# Supplementary Note: Sequence Variants of a Nanobody Directed at YtxJ

The target was YtxJ, a bacillithiol system redox-active protein from Bacillaceae.

Target sequence: MKKIESKEQLTELYKQNEPFFLMKNSTTCPISSEAFNEMESYADSNPAYPVYYLNVQELRDVSHEIAEDLNVKHESPQVLFINKEEVVWNASHWKVTKKNAEKATTQL

Starting nanobody, numbered sequentially along the chain: EVQLQASGGGLVQAGGSLRLSCAASRSISGLQSVGWYRQAPGKQRELVASIFSDGDTYYPDSVKGRFAISRDNAENTVYLQMNSLKPEDTAVYYCNTMDEDDDLFWGQGTQVTVSS

Backbone model:
Amino acid sequence: MKKIESKEQLTELYKQNEPFFLMKNSTTCPISSEAFNEMESYADSNPAYPVYYLNVQELRDVSHEIAEDLNVKHESPQVLFINKEEVVWNASHWKVTKKNAEKATTQL
Amino acid sequence: EVQLQASGGGLVQAGGSLRLSCAASRSISGLQSVGWYRQAPGKQRELVASIFSDGDTYYPDSVKGRFAISRDNAENTVYLQMNSLKPEDTAVYYCNTMDEDDDLFWGQGTQVTVSS
Repeated sequence: MKKIESKEQLTELYKQNEPFFLMKNSTTCPISSEAFNEMESYADSNPAYPVYYLNVQELRDVSHEIAEDLNVKHESPQVLFINKEEVVWNASHWKVTKKNAEKATTQL
Repeated sequence: EVQLQASGGGLVQAGGSLRLSCAASRSISGLQSVGWYRQAPGKQRELVASIFSDGDTYYPDSVKGRFAISRDNAENTVYLQMNSLKPEDTAVYYCNTMDEDDDLFWGQGTQVTVSS
């Protein structure tokens, strides 16, 4: 996965107008560690769309802003599938899996 | 900050039941999740049950069908009903919570010992 370290990097992704996954990762949550491994495995499988993550402890204001702007409840771990600044699929906690991410792309 | 008090552990025969309680120092209705974890000697801590803010629950296969998590929002308390207990369930049980800001809080452990 590619790390998002600033709001500017996220803004650049929106401008590309291409679908992408964004994982909200928690650095302290045991569930998030397993979810991170699932999404790393997905990203390494040559996925159809790029896979990004941010650490919520590092970008709390950005994490909440995403939830407000895209009208999706903030959780961590959480994966958002974003197309044209709209969340077209999301999963949280135990539902953050490689299999579910693969399945989400079939809904475009 | 959330303070958590776990209780209800003890010694029980295999096939028996126990109910653990986790009392929170604040309202639990707004928390992202409340969960129970266990750690046996020499093993990593593992999740055994979670309940989320929407009421959805999760159990790993090792306890599914035997353990039930529930909450009482009026009492700010989460319960773990453990049935059909096995010696393999012997561990220290911890409750935890994640709040709205992704901060994690852990309770003190309560020992559960299942004798054959």

Both the structures and the binding outcomes below were computed, and none has been tested by experiment.

## 1. Q32E, D56N and D102E

This variant combined Q32E in CDR1, D56N in CDR2 and D102E in CDR3, and was predicted to bind far more weakly than the starting nanobody, which remained the reference. In the reference, binder Gln32 packed against target Glu75 and hydrogen-bonded to the backbone of Ser76. Asp56 formed a salt bridge with Lys95, while Asp102 packed against Val56 and His74 and hydrogen-bonded to His74 and Ser76. The variant's modelled placement was too uncertain to describe new contacts. Q32E may have set two negative charges against each other near Glu75, but the three effects cannot be separated.

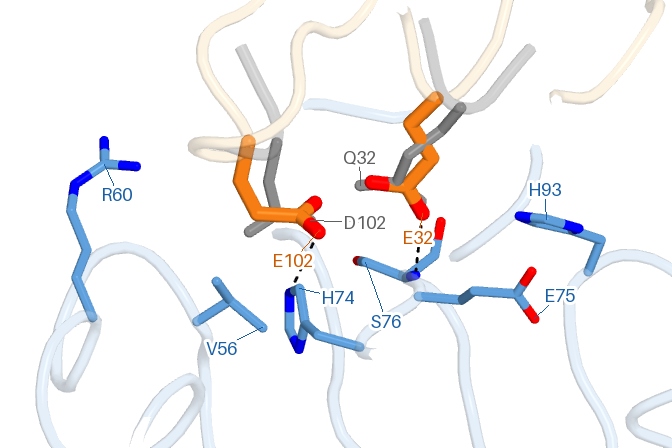
Close-up of D102E and Q32E near target residues Arg60, His74, Glu75 and Ser76, with the old side chains gray, the new ones orange and the target blue. The close-ups each come from a single predicted structure, whose polar contacts are dashed; only those that persist from model to model count as bonds in the text.

## 2. Y58K

The CDR2 substitution Y58K left predicted binding essentially unchanged, so the reference kept Tyr58. That tyrosine packed against target Trp94. Lys58 still did so and added a salt bridge with Glu34. The new charge pairing perhaps offset the loss of an aromatic ring beside Trp94.

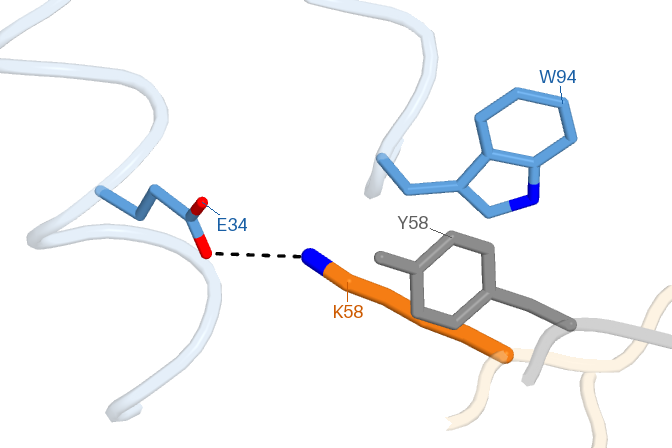
Close-up of Y58K with target residues Glu34 and Trp94.

## 3. F52H and S53R

Two neighboring CDR2 substitutions, F52H and S53R, were made together. Predicted binding was stronger, and both were carried into a new reference. Phe52 had packed against target His93 and Trp94; His52 packed against Glu75 and His93 and hydrogen-bonded to Glu75. Ser53 had hydrogen-bonded to Lys73. Arg53 formed a salt bridge with Glu75, packed against Lys73 and Glu75, and hydrogen-bonded to the backbone of His74, although its positive charge lay close to that of Lys73. Framework residue Leu47 also came to pack against Trp94. The added polar and charged contacts with Glu75 plausibly helped, but the pair does not show which substitution mattered.

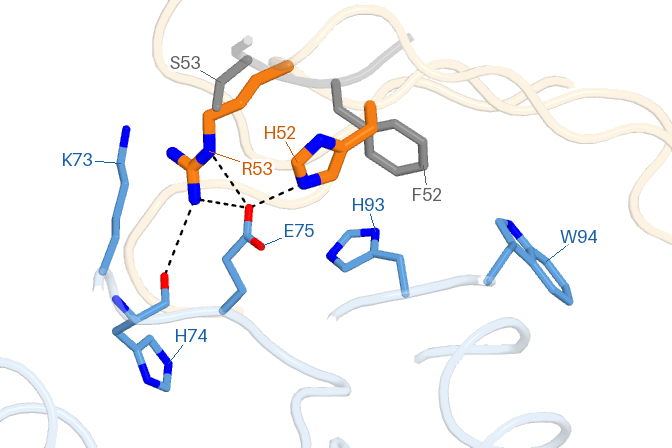
Close-up of S53R and F52H with target residues Lys73, His74, Glu75, His93 and Trp94.

## 4. M98L

In CDR3, M98L was predicted to be helpful, and Leu98 joined the reference. Met98 had packed against target Cys29, and Leu98 did the same. Both side chains are hydrophobic, and the contacts do not explain why leucine was preferred.

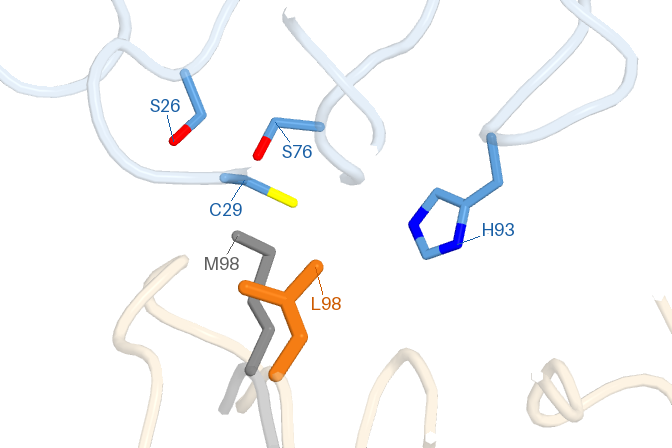
Close-up of M98L with target residues Ser26, Cys29, Ser76 and His93.

## 5. Y58H

Position 58 was revisited with Y58H, which was predicted to bind more tightly than the reference and was retained. Both Tyr58 and His58 packed against target Trp94, so the contacts alone do not account for the gain. One possibility is that a smaller aromatic ring suited this site better than either tyrosine or the flexible, non-aromatic lysine tried earlier.

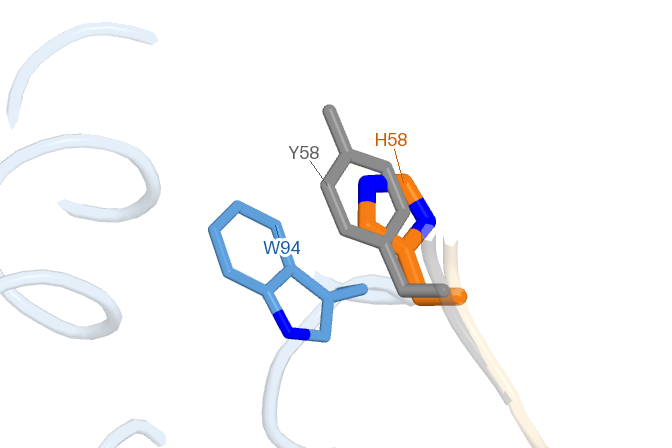
Close-up of Y58H with target residue Trp94.

## 6. L98E, D101F and L104I

This variant changed three CDR3 residues: L98E, D101F and L104I. The modelled interaction got stronger, and all three substitutions entered the reference. Leu98 had packed against target Cys29, whereas Glu98 hydrogen-bonded to Ser76 and His93. Residue 101 kept its backbone hydrogen bond to Arg60 after the change from aspartate to phenylalanine. Leu104 had only skirted Thr28, Cys29 and Pro30, while Ile104 packed against Thr28 and Cys29. Elsewhere, Arg53 lost its packing against Glu75 and its hydrogen bond to the His74 backbone. The new polar contacts at Glu98 and the firmer packing at Ile104 may have outweighed those losses, but the contributions cannot be divided.

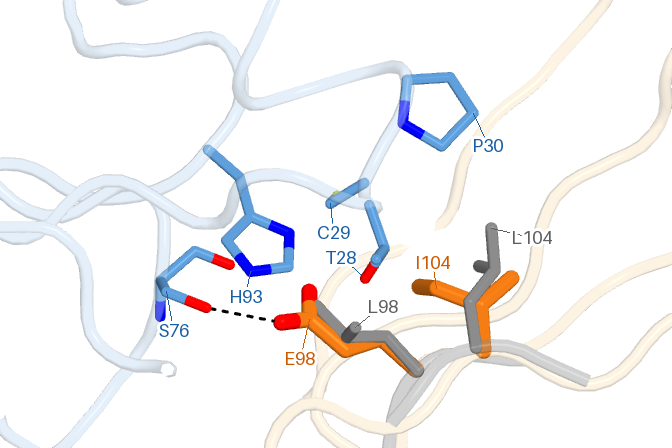
Close-up of L98E and L104I with target residues Thr28, Cys29, Pro30, Ser76 and His93.

## 7. S33R and F101W

S33R in CDR1 was paired with F101W in CDR3. The combination was predicted to be strongly harmful, so the reference kept Ser33 and Phe101. Ser33 had sat at the edge of target residues Ile31 and His93; Arg33 packed against Ile31. Trp101 retained the backbone hydrogen bond to Arg60 and added packing against His64. Meanwhile, framework residue Tyr37 lost its packing against Pro30, Glu98 lost its hydrogen bond to His93, and His52 exchanged its hydrogen bond to Glu75 for one to His93. Two larger side chains may have disturbed the surrounding contacts, though neither can be blamed individually.

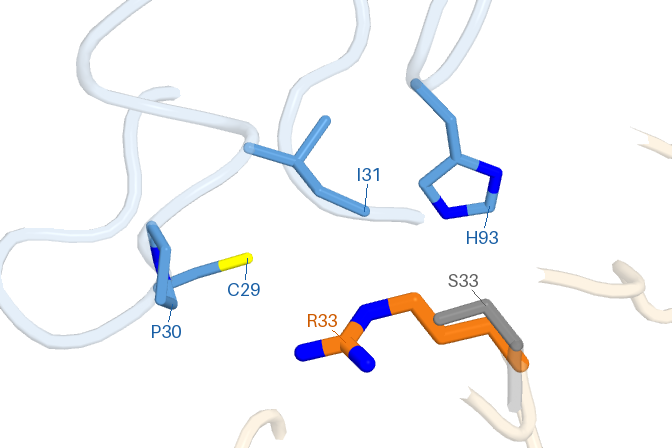
Close-up of S33R with target residues Cys29, Pro30, Ile31 and His93.

## 8. H52F

H52F restored the original phenylalanine in the otherwise updated CDR2, and predicted binding was far weaker. The reference therefore kept His52, which packed against target Glu75 and His93 and hydrogen-bonded to Glu75. Phe52 packed against Ile31, His93 and Trp94 instead, and Glu98 lost its hydrogen bond to His93. The extra hydrophobic packing probably did not compensate for the lost polar contacts.

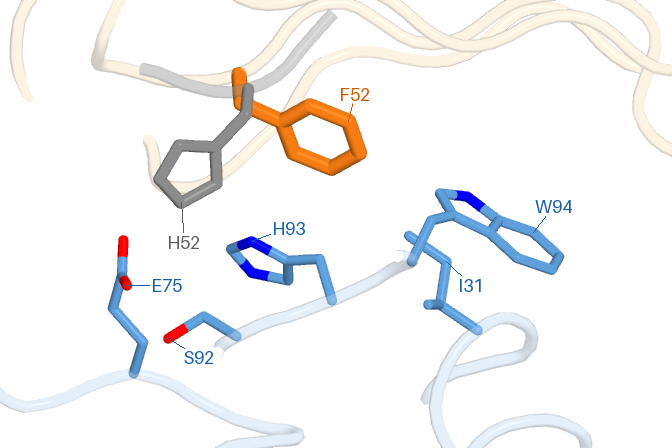
Close-up of H52F with target residues Ile31, Glu75, Ser92, His93 and Trp94.

## 9. E100P

Replacing Glu100 in CDR3 through E100P was expected to hurt binding severely, and Glu100 stayed in the reference. Glu100 had only a marginal contact with target His74; Pro100 lay at the margin of both His64 and His74. Arg53 even regained packing against Glu75. The contacts do not explain the large loss, although proline's rigidity may have disfavored the loop's shape.

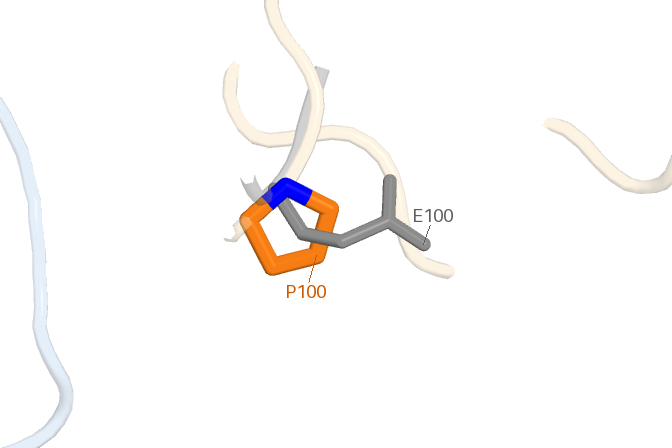
Close-up of E100P, where no target residue is near enough to be drawn.

## 10. Q32S

Q32S, made alone in CDR1, was predicted to bind far more weakly, leaving Gln32 in the reference. Gln32 packed against target Glu75 and hydrogen-bonded to His93 and to the backbone of Ser76. Ser32 retained only the hydrogen bond to His93, and Glu98 lost its own bond to that histidine. Serine is polar but short, which probably cost it the other contacts.

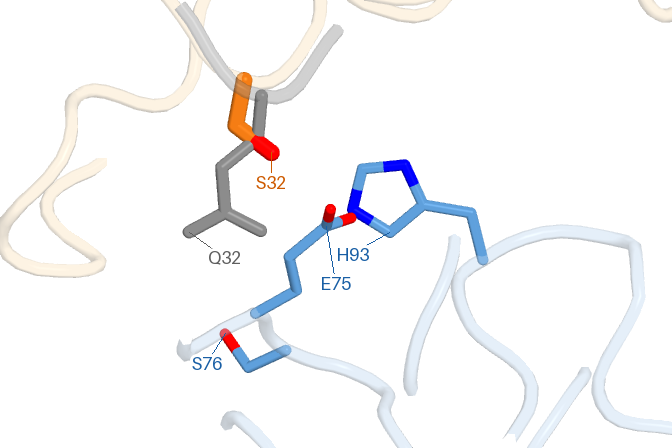
Close-up of Q32S with target residues Glu75, Ser76 and His93.

## 11. Q32K, H58Y and I104L

Here Q32K in CDR1 accompanied H58Y in CDR2 and I104L in CDR3. The modelled interaction was much weaker, and none of the three was adopted. In the reference, Gln32 made the contacts just described, His58 packed against target Trp94, and Ile104 packed against Thr28 and Cys29. No dependable arrangement emerged for the variant, so its replacement contacts remain unknown. The loss cannot be assigned to any one substitution.

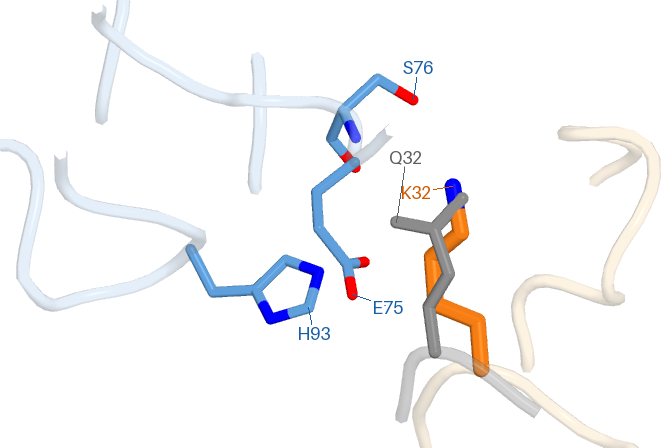
Close-up of Q32K with target residues Glu75, Ser76 and His93.

## 12. D102E

Tested alone, the CDR3 substitution D102E was predicted to be highly damaging, and the reference retained Asp102. Asp102 packed against target Val56, formed a salt bridge with Arg60 and hydrogen-bonded to His74 and Ser76. Glu102 kept all of these, packed additionally against Ser26 and Ser76, and gained a backbone hydrogen bond to Thr28. Nearby, Glu98 gave up its hydrogen bond to His93 but packed against Cys29, and His52 gained a hydrogen bond to His93. The contact changes do not explain the size of the loss; the longer acidic side chain may simply have fitted less well.

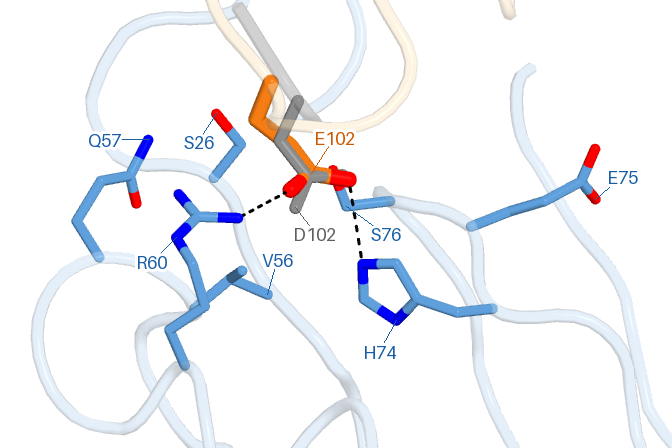
Close-up of D102E with target residues Ser26, Val56, Arg60, His74 and Ser76.

## 13. E100N

E100N was expected to hurt, though less drastically than proline at the same CDR3 position. The reference again kept Glu100. Both Glu100 and Asn100 made only marginal contact with target His74, while Arg53 gained packing against Glu75. Loss of the negative charge may have contributed, as it could have with proline, but the contacts do not establish this.

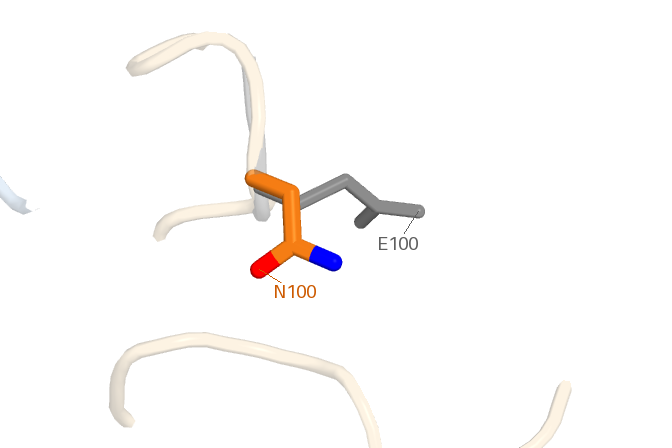
Close-up of E100N, where no target residue is near enough to be drawn.

## 14. R53I

In CDR2, R53I was predicted to be harmless, with binding about equal to that of the reference, which kept Arg53. Arg53 packed against target Lys73 and formed a salt bridge with Glu75, whereas Ile53 merely approached both residues. Removing the like charge near Lys73 may have offset the loss of the salt bridge.

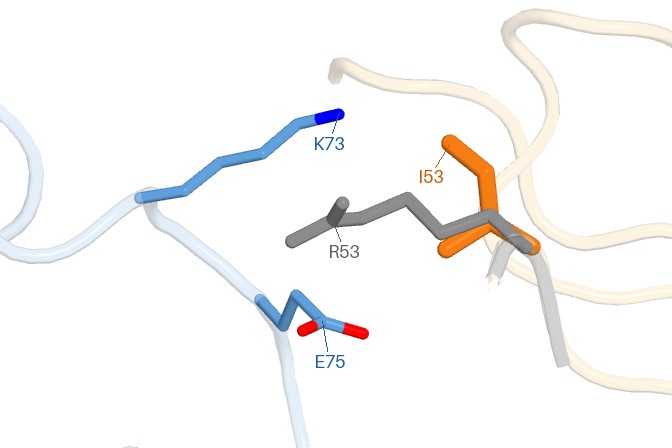
Close-up of R53I with target residues Lys73 and Glu75.

## 15. D56G

The CDR2 substitution D56G also made little difference to predicted binding, and Asp56 remained in the reference. Its salt bridge with target Lys95 disappeared, and Gly56 made no lasting contact of its own. This salt bridge therefore appeared to contribute little overall.

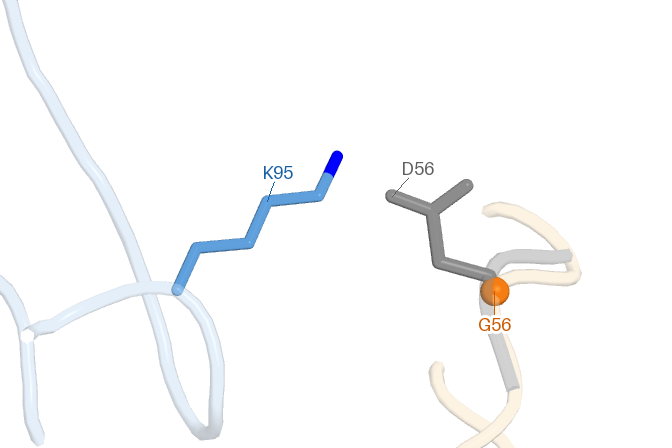
Close-up of D56G with target residue Lys95.

## 16. Q32L, N96S and D102E

The last variant joined Q32L in CDR1 to N96S and D102E in CDR3, and was predicted to bind far more weakly than the reference, which was left unchanged. Gln32 and Asp102 made the contacts described above, while Asn96 lay at the edge of target Pro30. The variant's placement was again too uncertain to interpret. Leucine cannot replace glutamine's side-chain hydrogen bonds, and D102E had been harmful alone, but the combined loss cannot be apportioned.

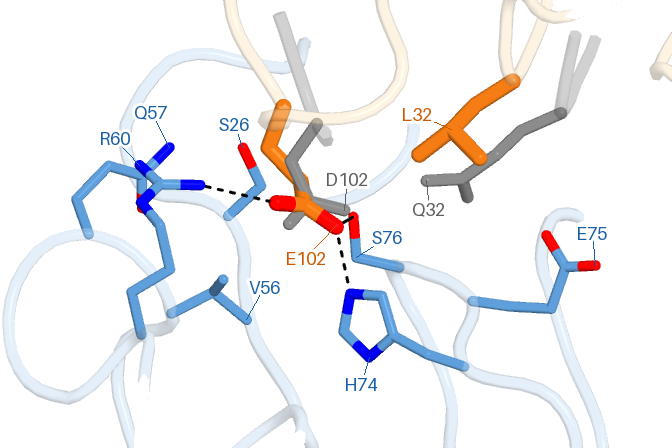
Close-up of D102E and Q32L with target residues Val56, Arg60, His74, Glu75 and Ser76.

## Final design and lessons

The overall best design was the reference established by L98E, D101F and L104I, which also carried F52H, S53R, M98L (later replaced by L98E) and Y58H. Its predicted binding was far stronger than that of the starting nanobody.

Final sequence: EVQLQASGGGLVQAGGSLRLSCAASRSISGLQSVGWYRQAPGKQRELVASIHRDGDTHYPDSVKGRFAISRDNAENTVYLQMNSLKPEDTAVYYCNTEDEFDDIFWGQGTQVTVSS

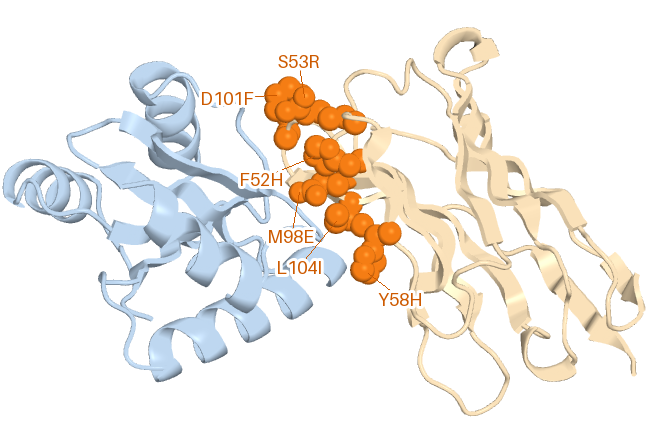
The whole final complex, with the target pale blue, the binder pale orange and the side chains that differ from the start shown as orange spheres.

For this target, the predictions favor a polar, closely fitted center. At position 32, they favor glutamine, which reaches Glu75, Ser76 and His93: serine alone was much worse, and glutamate, lysine and leucine each appeared in much weaker combinations. At 102, they favor aspartate facing Val56, Arg60, His74 and Ser76; even glutamate, with the same charge, was strongly disfavored. Histidine suits position 52, beside Glu75 and His93, better than phenylalanine does.

Around this center, a compact aromatic side chain is favored at 58, against Trp94, where histidine surpassed tyrosine. Glutamate at 98 and isoleucine at 104 belong to a favorable trio with phenylalanine at 101, so their separate values remain uncertain. Glutamate is also preferred at 100, despite its slight contact with the target.

Positions 53 and 56 appear more tolerant: losing either salt bridge changed little. The predictions advise against shortening Gln32, lengthening Asp102, or placing proline at 100. They also counsel caution about adding bulk at 33 and 101 together, and about judging a substitution by its number of contacts alone.